# Mutating a minibinder against a CPXCG motif protein

The target is the CPXCG motif-containing cysteine-rich protein from Halomonadaceae.

Target sequence: MHEEMLNSLAVHCPYCSTAFDLLVDASQGSHQTWEDCPRCCAPIQVRVEVAADDGESVEVTLGRDDEVV

Starting binder sequence: SPLSVDDIIRFIRDRAREILETARSAKEAKEAIHELMRELRAMIAAAGLSEEEEREVLREHHRAVKAIRARYFPDDD

Folding the sequences together gives this model.
């Protein structure tokens, strides 16, 4: 049984650099959301980009609360 | 009546003050911050904020997190 387009991606917090796994829902297509860092608790902007033609390529960009991502 | 940016900011400040007064450990403080973020996501979705208003709310949340971290998370790694 597989989950609906969920991807697990290894990322680093833009504030404290801790590594953690991020679950993203690719079925929404490209979108932006927010996650708090599991270590420092700061709010992280998450921009998710999904390739329209294959739906399997997912890229994320993380940003601090004062950055444009 | 929908929540305004000012209502949400007041909520953040009140919850941060409560956390600073009541949390007894870094673990309790961290859990309270994560709970606050979950509450904020729901409030933002319900309020229909613009992108700039959303960023304003999250900057206030980050300010609250910094204050709580200074008290409960003294580690410098």
């Amino acid at each position: 049984m597989h989950e609906e387009m969920l991807n697990s991606l290894a990322v680093h917090c833009p504030y404290c650099s801790t590594a953690f796994d991020l679950l993203v829902d690719a079925s929404q297509g490209s979108h932006q959301t927010w996650e708090d860092c599991p270590r420092c608790c700061a709010p992280i902007q998450v921009r998710v980009e999904v390739a329209a033609d294959d739906g399997e390529s997912v890229e994320v960009t993380l940003g601090r609360d004062d950055e444009v991502v | 009546s929908p929540l305004s940016v000012d209502d949400i900011i007041r909520f953040i400040r009140d919850r941060a003050r409560e956390i600073l007064e009541t949390a007894r450990s870094a673990k309790e403080a961290k859990e309270a911050i994560h709970e606050l973020m979950r509450e904020l996501r729901a409030m933002i979705a319900a309020a229909g904020l613009s992108e700039e208003e959303e960023r304003e709310v999250l900057r206030e949340h980050h300010r609250a997190v910094k204050a709580i971290r200074a008290r409960y998370f003294p580690d410098d790694d």

All structures and binding effects described here, however plausible, are computed predictions and not measurements.

## Round 1: K30H/E54Q

The binder mutations K30H/E54Q make predicted binding much stronger than that of the starting design. On helix 2, H30 keeps the lysine's contact with target C41 and adds a hydrogen bond to the backbone of target P38. On helix 3, Q54 hydrogen-bonds to target W34 as the glutamate does, but also packs against it, perhaps because a neutral amide lies more comfortably beside an indole ring.

Elsewhere, binder E51 gains a salt bridge to target R47, binder R55 meets target W34, and binder R69 bonds to the backbone of target R39. The gain cannot be divided between the mutations, and both pass into the incumbent, the best design so far.

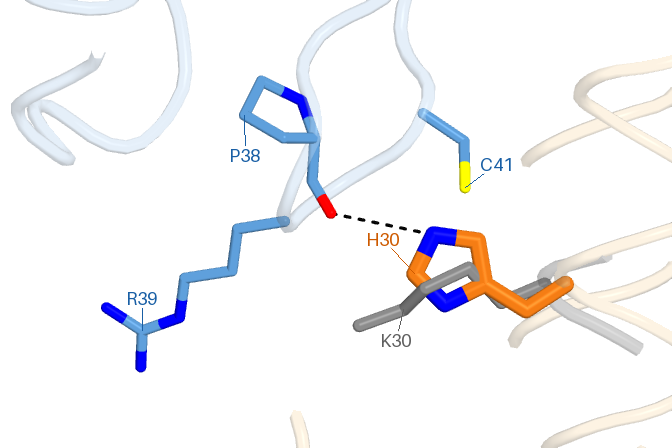
K30H beside target P38, R39 and C41, with the old side chain gray, the new one orange and target residues blue. Throughout, dashed lines are the polar contacts of just the one model drawn; the text goes by what most predictions agree on, which may be fewer bonds.

## Round 2: R55H/L58F

R55H/L58F, both on helix 3, scores above the incumbent. Where the arginine only rests on target W34, H55 also hydrogen-bonds to target Q45 and the backbone of target D65, a role that suits a ring able to donate and accept. F58 covers target W34 and P43, as the leucine does. Binder R41 gains a salt bridge to target E35, and binder E51 a hydrogen bond to target Q45. Both mutations are carried forward.

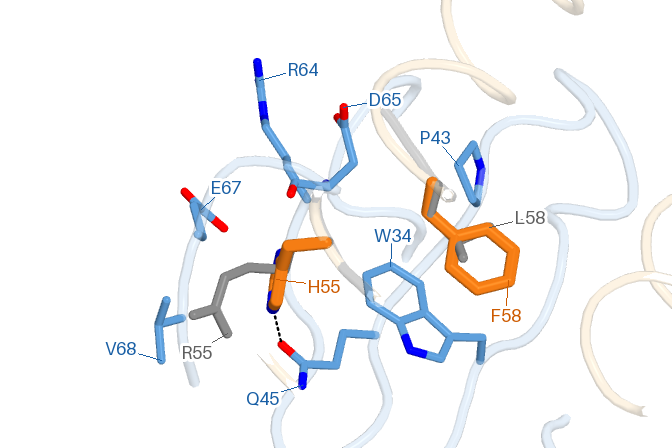
R55H/L58F with target residues including W34, P43, Q45 and D65.

## Round 3: E51K/Q54R/F58W

The calculation strongly disfavors E51K/Q54R/F58W. No reliable complex emerges, so any explanation rests on the incumbent's contacts. K51 would put a positive charge near target R47 in place of a salt bridge, R54 could disturb the hydrogen bonds to target Q32 and W34, and W58 might crowd target W34 and P43. The incumbent stands.

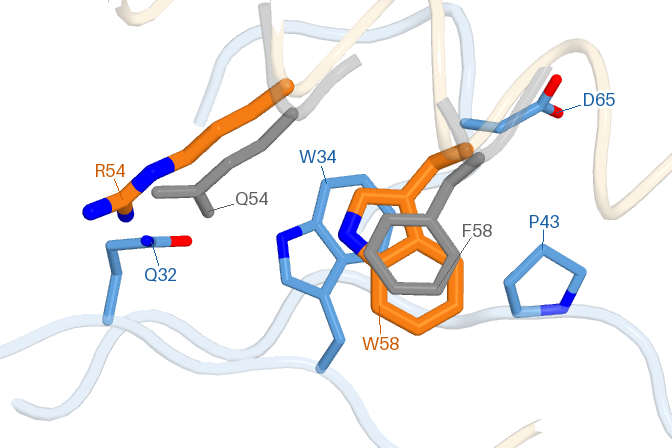
F58W and Q54R laid onto the earlier design's pose, near target Q32, W34, P43 and D65.

## Round 4: H34L/F58M

H34L/F58M leaves predicted binding about the same and is not adopted. On helix 2, binder L34 still touches target D36 but cannot supply the histidine's hydrogen bond. M58 takes over the packing on target W34 and P43, while binder M37 loses touch with that tryptophan. Unless the mutations offset each other, neither this hydrogen bond nor an aromatic ring at position 58 seems essential.

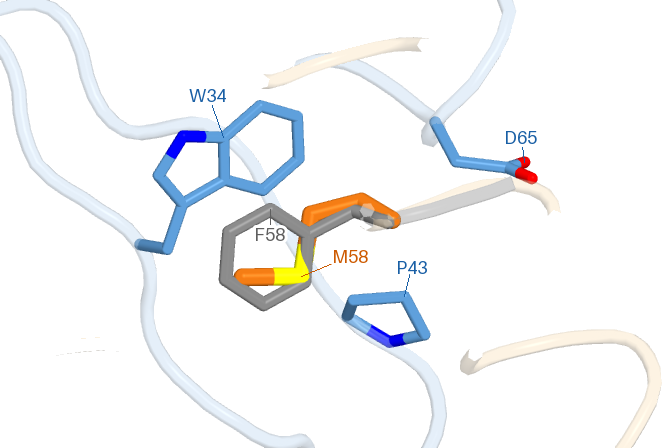
F58M beside target W34, P43 and D65.

## Round 5: E51V/F58L

With E51V/F58L, predicted binding is weaker, and the incumbent stays. Binder E51, on helix 3, touches target Q32, hydrogen-bonds to target Q45 and pairs with target R47, whereas the short, nonpolar valine makes no lasting contact. L58 still lies against target W34 and P43. The lost polar contacts offer the likelier explanation, although the leucine may contribute.

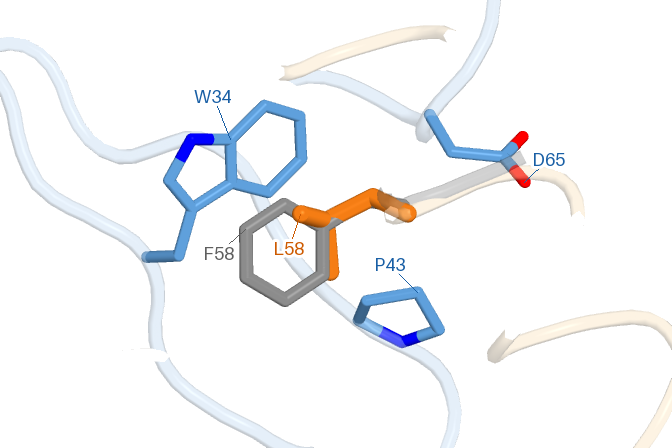
F58L with target W34, P43 and D65.

## Round 6: H30W/Q54L

H30W/Q54L scores far below the incumbent. W30 rests on target C41, which is all that H30 does in the current incumbent. L54 gives up the glutamine's hydrogen bonds to target Q32 and W34 and finds no steady partner, suggesting that a hydrocarbon cannot stand in for this amide.

Contacts also shift along helix 2. Binder H34 leaves target D36, which now pairs with binder R41, and binder M37 trades target W34 for C41. The bulk of W30 could be involved.

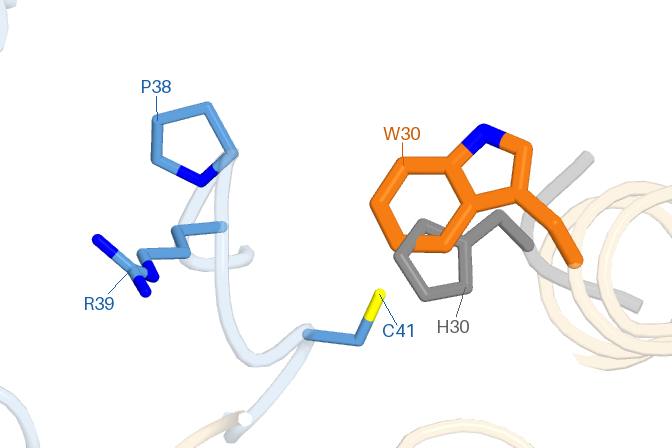
H30W near target P38, R39 and C41.

## Round 7: E51Q/R59I

E51Q/R59I is disfavored by the calculation and set aside. Q51 still touches target Q32, but its links to target Q45 and R47 disappear. On helix 3, I59 packs against target D65, which the arginine only grazes, and binder H34 moves its packing from target D36 to C41. Glutamine has nearly the shape of glutamate, so the missing charge is a plausible cause, though a hydrocarbon beside target D65 may also carry a cost.

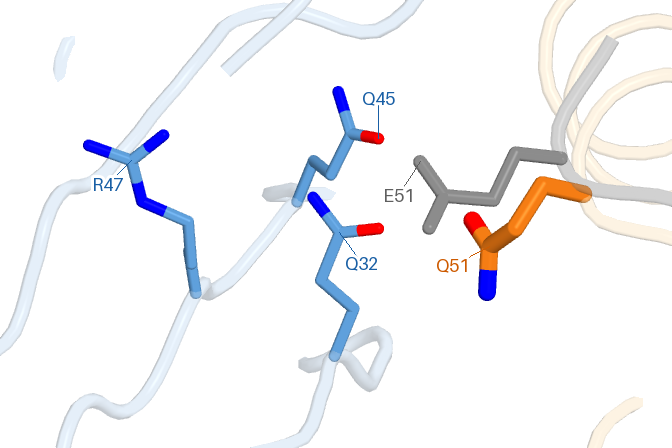
E51Q with target Q32, Q45 and R47.

## Round 8: F58W/H62K

Predicted binding is much weaker for F58W/H62K, and the binder cannot be placed with confidence. In the incumbent, which is retained, H62 on helix 3 nestles among target Y15, A42, P43 and D65 and hydrogen-bonds to the aspartate. Lysine could in principle pair with that acid, but would probably fill the site less well than a flat ring. Crowding of target W34 and P43 by W58 is also possible.

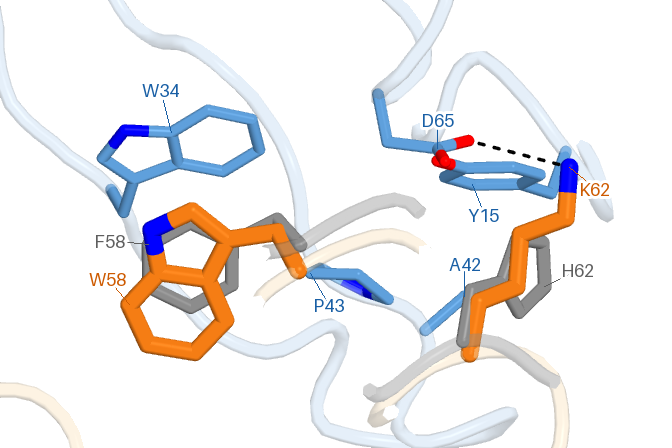
H62K and F58W among target Y15, W34, A42, P43 and D65.

## Round 9: I44V/F58V

I44V/F58V scores about level with the incumbent and does not replace it. I44, on helix 2, only brushes target W34, so little seems lost when valine makes no steady contact. V58 reaches target W34 and P43 despite its small size, which again suggests that this patch accepts several nonpolar shapes.

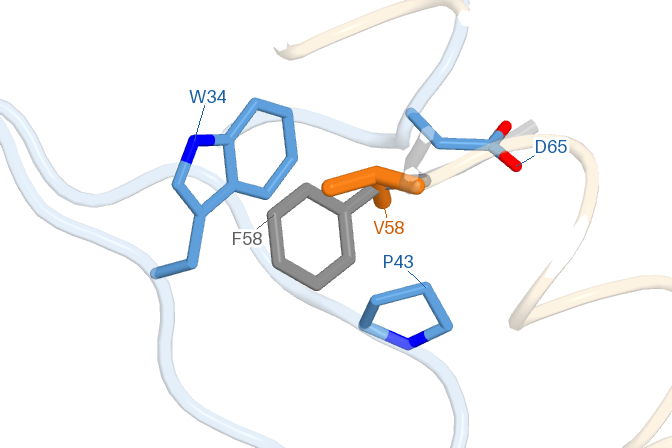
F58V beside target W34, P43 and D65.

## Round 10: I44H/E51N

I44H/E51N is strongly disfavored by the calculation, with no dependable bound arrangement. Asparagine is shorter than glutamate and uncharged, so N51 cannot form the salt bridge to target R47 and may fall short of target Q45. H44 brings a polar ring near target W34, with unknown effect. Neither mutation is kept.

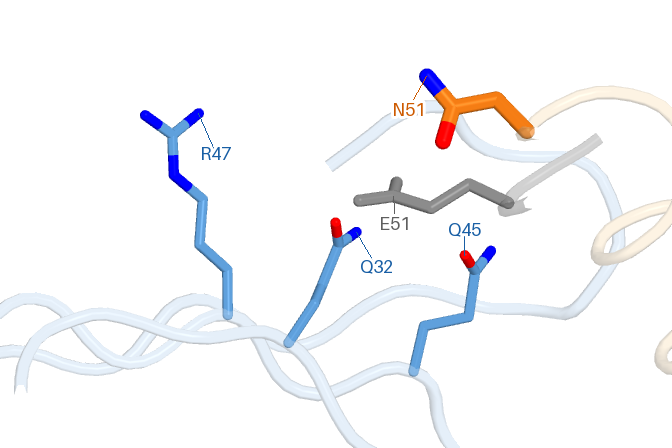
E51N near target Q32, Q45 and R47.

## Round 11: I33V/H55S/F58Y

I33V/H55S/F58Y scores below the incumbent. V33, on helix 2, preserves the contact with target C41, and Y58 those with target W34 and P43. S55, however, hardly reaches that tryptophan and lacks the histidine's hydrogen bonds to target Q45 and D65. Binder E51 also loses target Q45, and binder Q54 loses target W34. Serine may be too short to support this network, although its effect is not isolated.

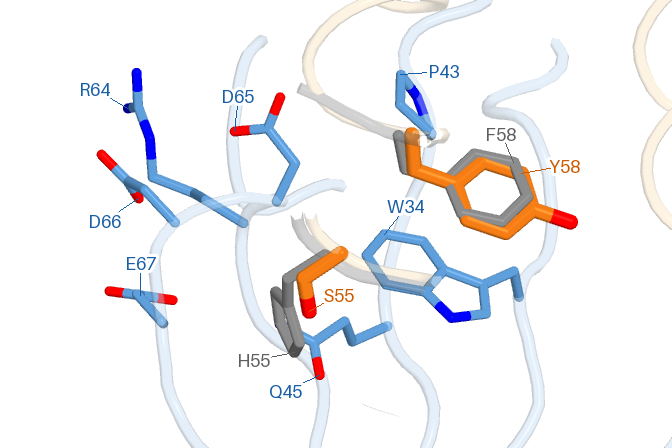
H55S and F58Y with target residues including W34, P43, Q45 and D65.

## Round 12: Q54M/F58Y/R69E

Q54M/F58Y/R69E makes predicted binding much weaker and is discarded. M54 merely skims target W34, without the glutamine's hydrogen bonds, while Y58 keeps the packing on target W34 and P43. Late in helix 3, E69 loses the arginine's bond to the backbone of target R39 and scarcely meets target C40, as expected of a carboxylate with no hydrogen to donate. Binder H34, M37 and E51 also shed contacts, so the cost may be spread across the interface.

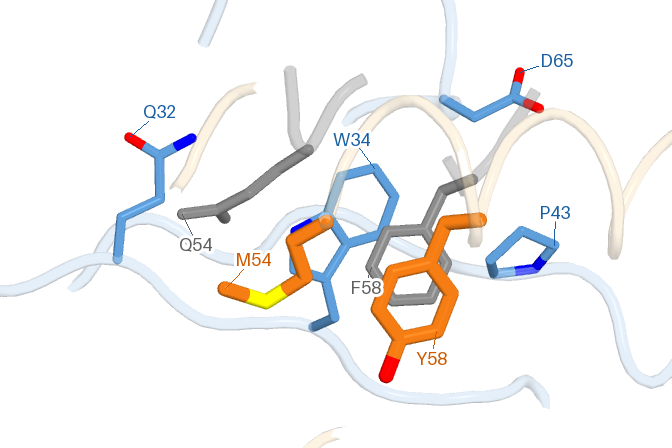
F58Y and Q54M beside target Q32, W34, P43 and D65.

## Round 13: H55N/F58D/R59K

H55N/F58D/R59K scores far below the incumbent and yields no trustworthy complex. D58 would press a charge against the largely nonpolar rings of target W34 and P43, where shedding its water should be costly. N55 may not span target Q45 and D65 as histidine does. K59 conserves the charge of an arginine that has little contact with target D65.

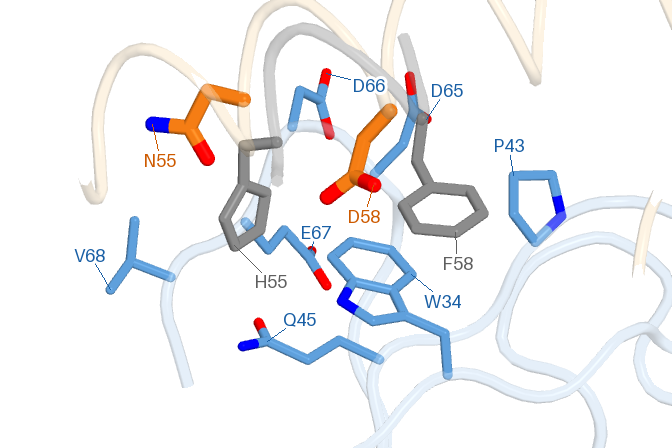
H55N and F58D laid onto the earlier design's pose, with target residues including W34, P43, Q45 and D65.

## Round 14: R59H/H61V/R69M

R59H/H61V/R69M, all on helix 3, is favored by the calculation and becomes the incumbent. H59 turns a glancing contact with target D65 into a hydrogen bond. V61 packs against target P43, as the histidine before it does, and M69 exchanges the arginine's contacts with target R39 and C40 for packing on target C41.

Nonpolar side chains plausibly suit the proline and cysteine, but no single mutation can be credited. The gain comes even though binder E51 loses its bond to target Q45 and binder H62 its contact with target A42.

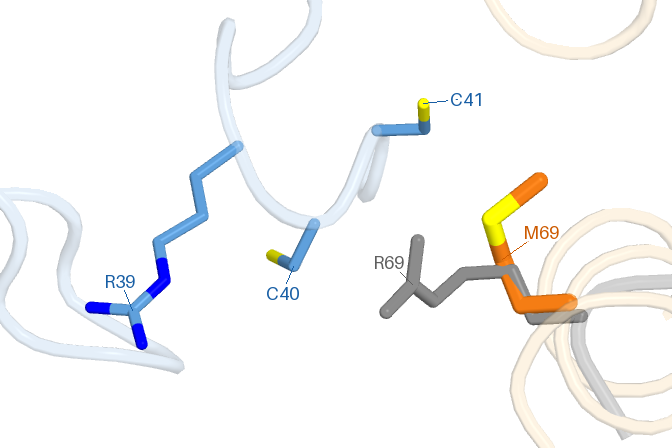
R69M with target R39, C40 and C41.

## Round 15: R41A/F58L

R41A/F58L scores far below the new incumbent. On helix 2, binder R41 bonds to the backbone of target W34 and forms a salt bridge with target E35, whereas alanine only touches the tryptophan. Binder M37 also loses target E35, and binder E51 loses target Q32 and R47. L58 keeps the phenylalanine's partners and adds target Q45, and binder L40 and I44 settle onto target W34. This extra packing apparently cannot repay the lost polar interactions.

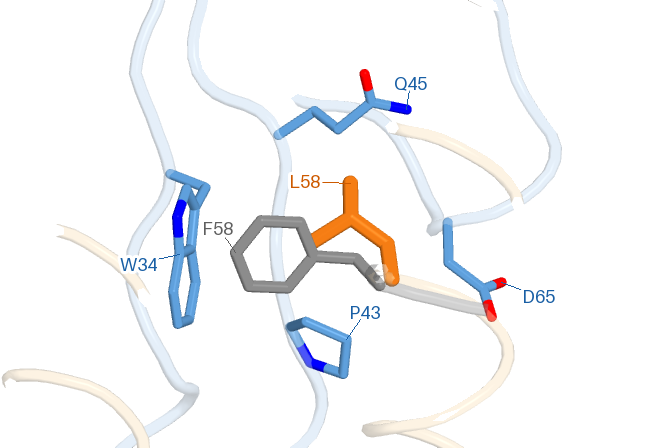
F58L near target W34, P43, Q45 and D65.

## Round 16: M37Y/F58V

The calculation strongly disfavors M37Y/F58V, leaving the incumbent in place. From helix 2, the flexible M37 lies across target W34, E35, D36 and P43, while Y37 reaches only the aspartate and proline. Binder R41 abandons target W34 and E35 to pair with target D36. V58 maintains its packing and is tolerated in round 9, albeit in another background, so suspicion falls mainly on the rigid tyrosine.

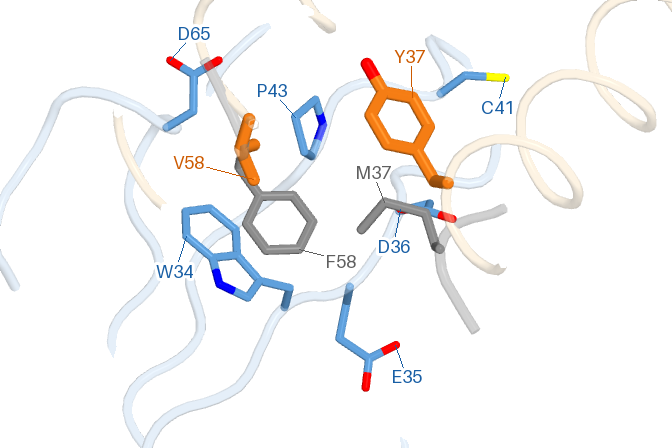
M37Y/F58V with target residues including W34, E35, D36 and P43.

## Round 17: H34S/E51W

For H34S/E51W, predicted binding is much weaker, and the incumbent holds. Binder S34 keeps a hydrogen bond to target D36 but loses the histidine's packing. W51 spreads over target Q32, T33, W34 and Q45 and hydrogen-bonds to the last, yet forfeits the salt bridge to target R47. Binder Q54 also loses its bond to target Q32. Broader coverage seems not to compensate for these losses.

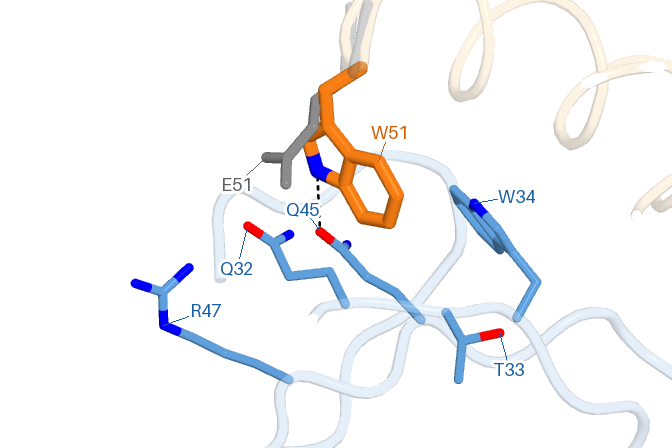
E51W among target Q32, T33, W34, Q45 and R47.

## What the target asks of a binder

The best design is the incumbent from round 14, carrying K30H/E54Q/R55H/L58F/R59H/H61V/R69M. Its interface is modelled with confidence, and its predicted binding is much stronger than that of the start.

Final binder sequence: SPLSVDDIIRFIRDRAREILETARSAKEAHEAIHELMRELRAMIAAAGLSEEEQHEVFHEVHRAVKAIMARYFPDDD

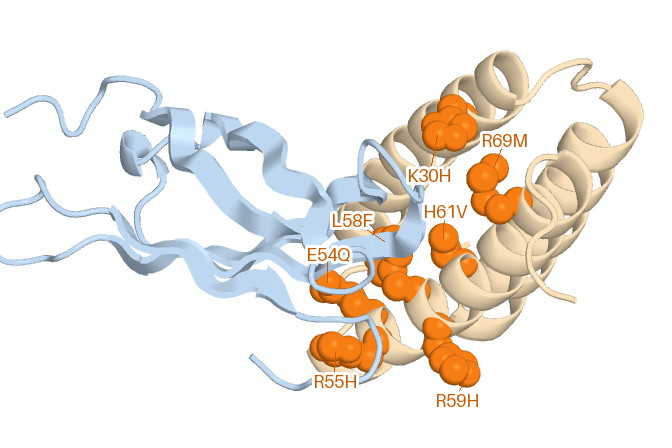
The final complex, with the target pale blue, the binder pale orange and side chains that differ from the start as orange spheres.

The predictions favor nonpolar packing surrounded by specific polar partners, though individual roles are inferred from combined mutations. Target W34 and P43 are best covered by a flexible methionine at binder position 37 and a hydrophobic residue at 58, where phenylalanine, methionine and valine all appear acceptable. Binder V61 adds to the packing on the proline, while binder H30, I33, V65 and M69 gather around target C41.

Around these patches, the calculation favors complementary charges, with binder R41 facing target E35 and binder E51 facing target R47. It also favors glutamine at binder position 54 for target Q32 and W34, and histidines at 55, 59 and 62 for target D65, with H55 also reaching target Q45. Binder positions 34 and 44 seem to tolerate leucine and valine, respectively.

The predictions argue against designs that remove either salt bridge, make binder position 54 hydrophobic, shorten 55, put lysine at 62 or a charge at 58, or introduce tyrosine at 37 or tryptophan at 30 or 58. Extra packing does not rescue the variants that give up those salt bridges.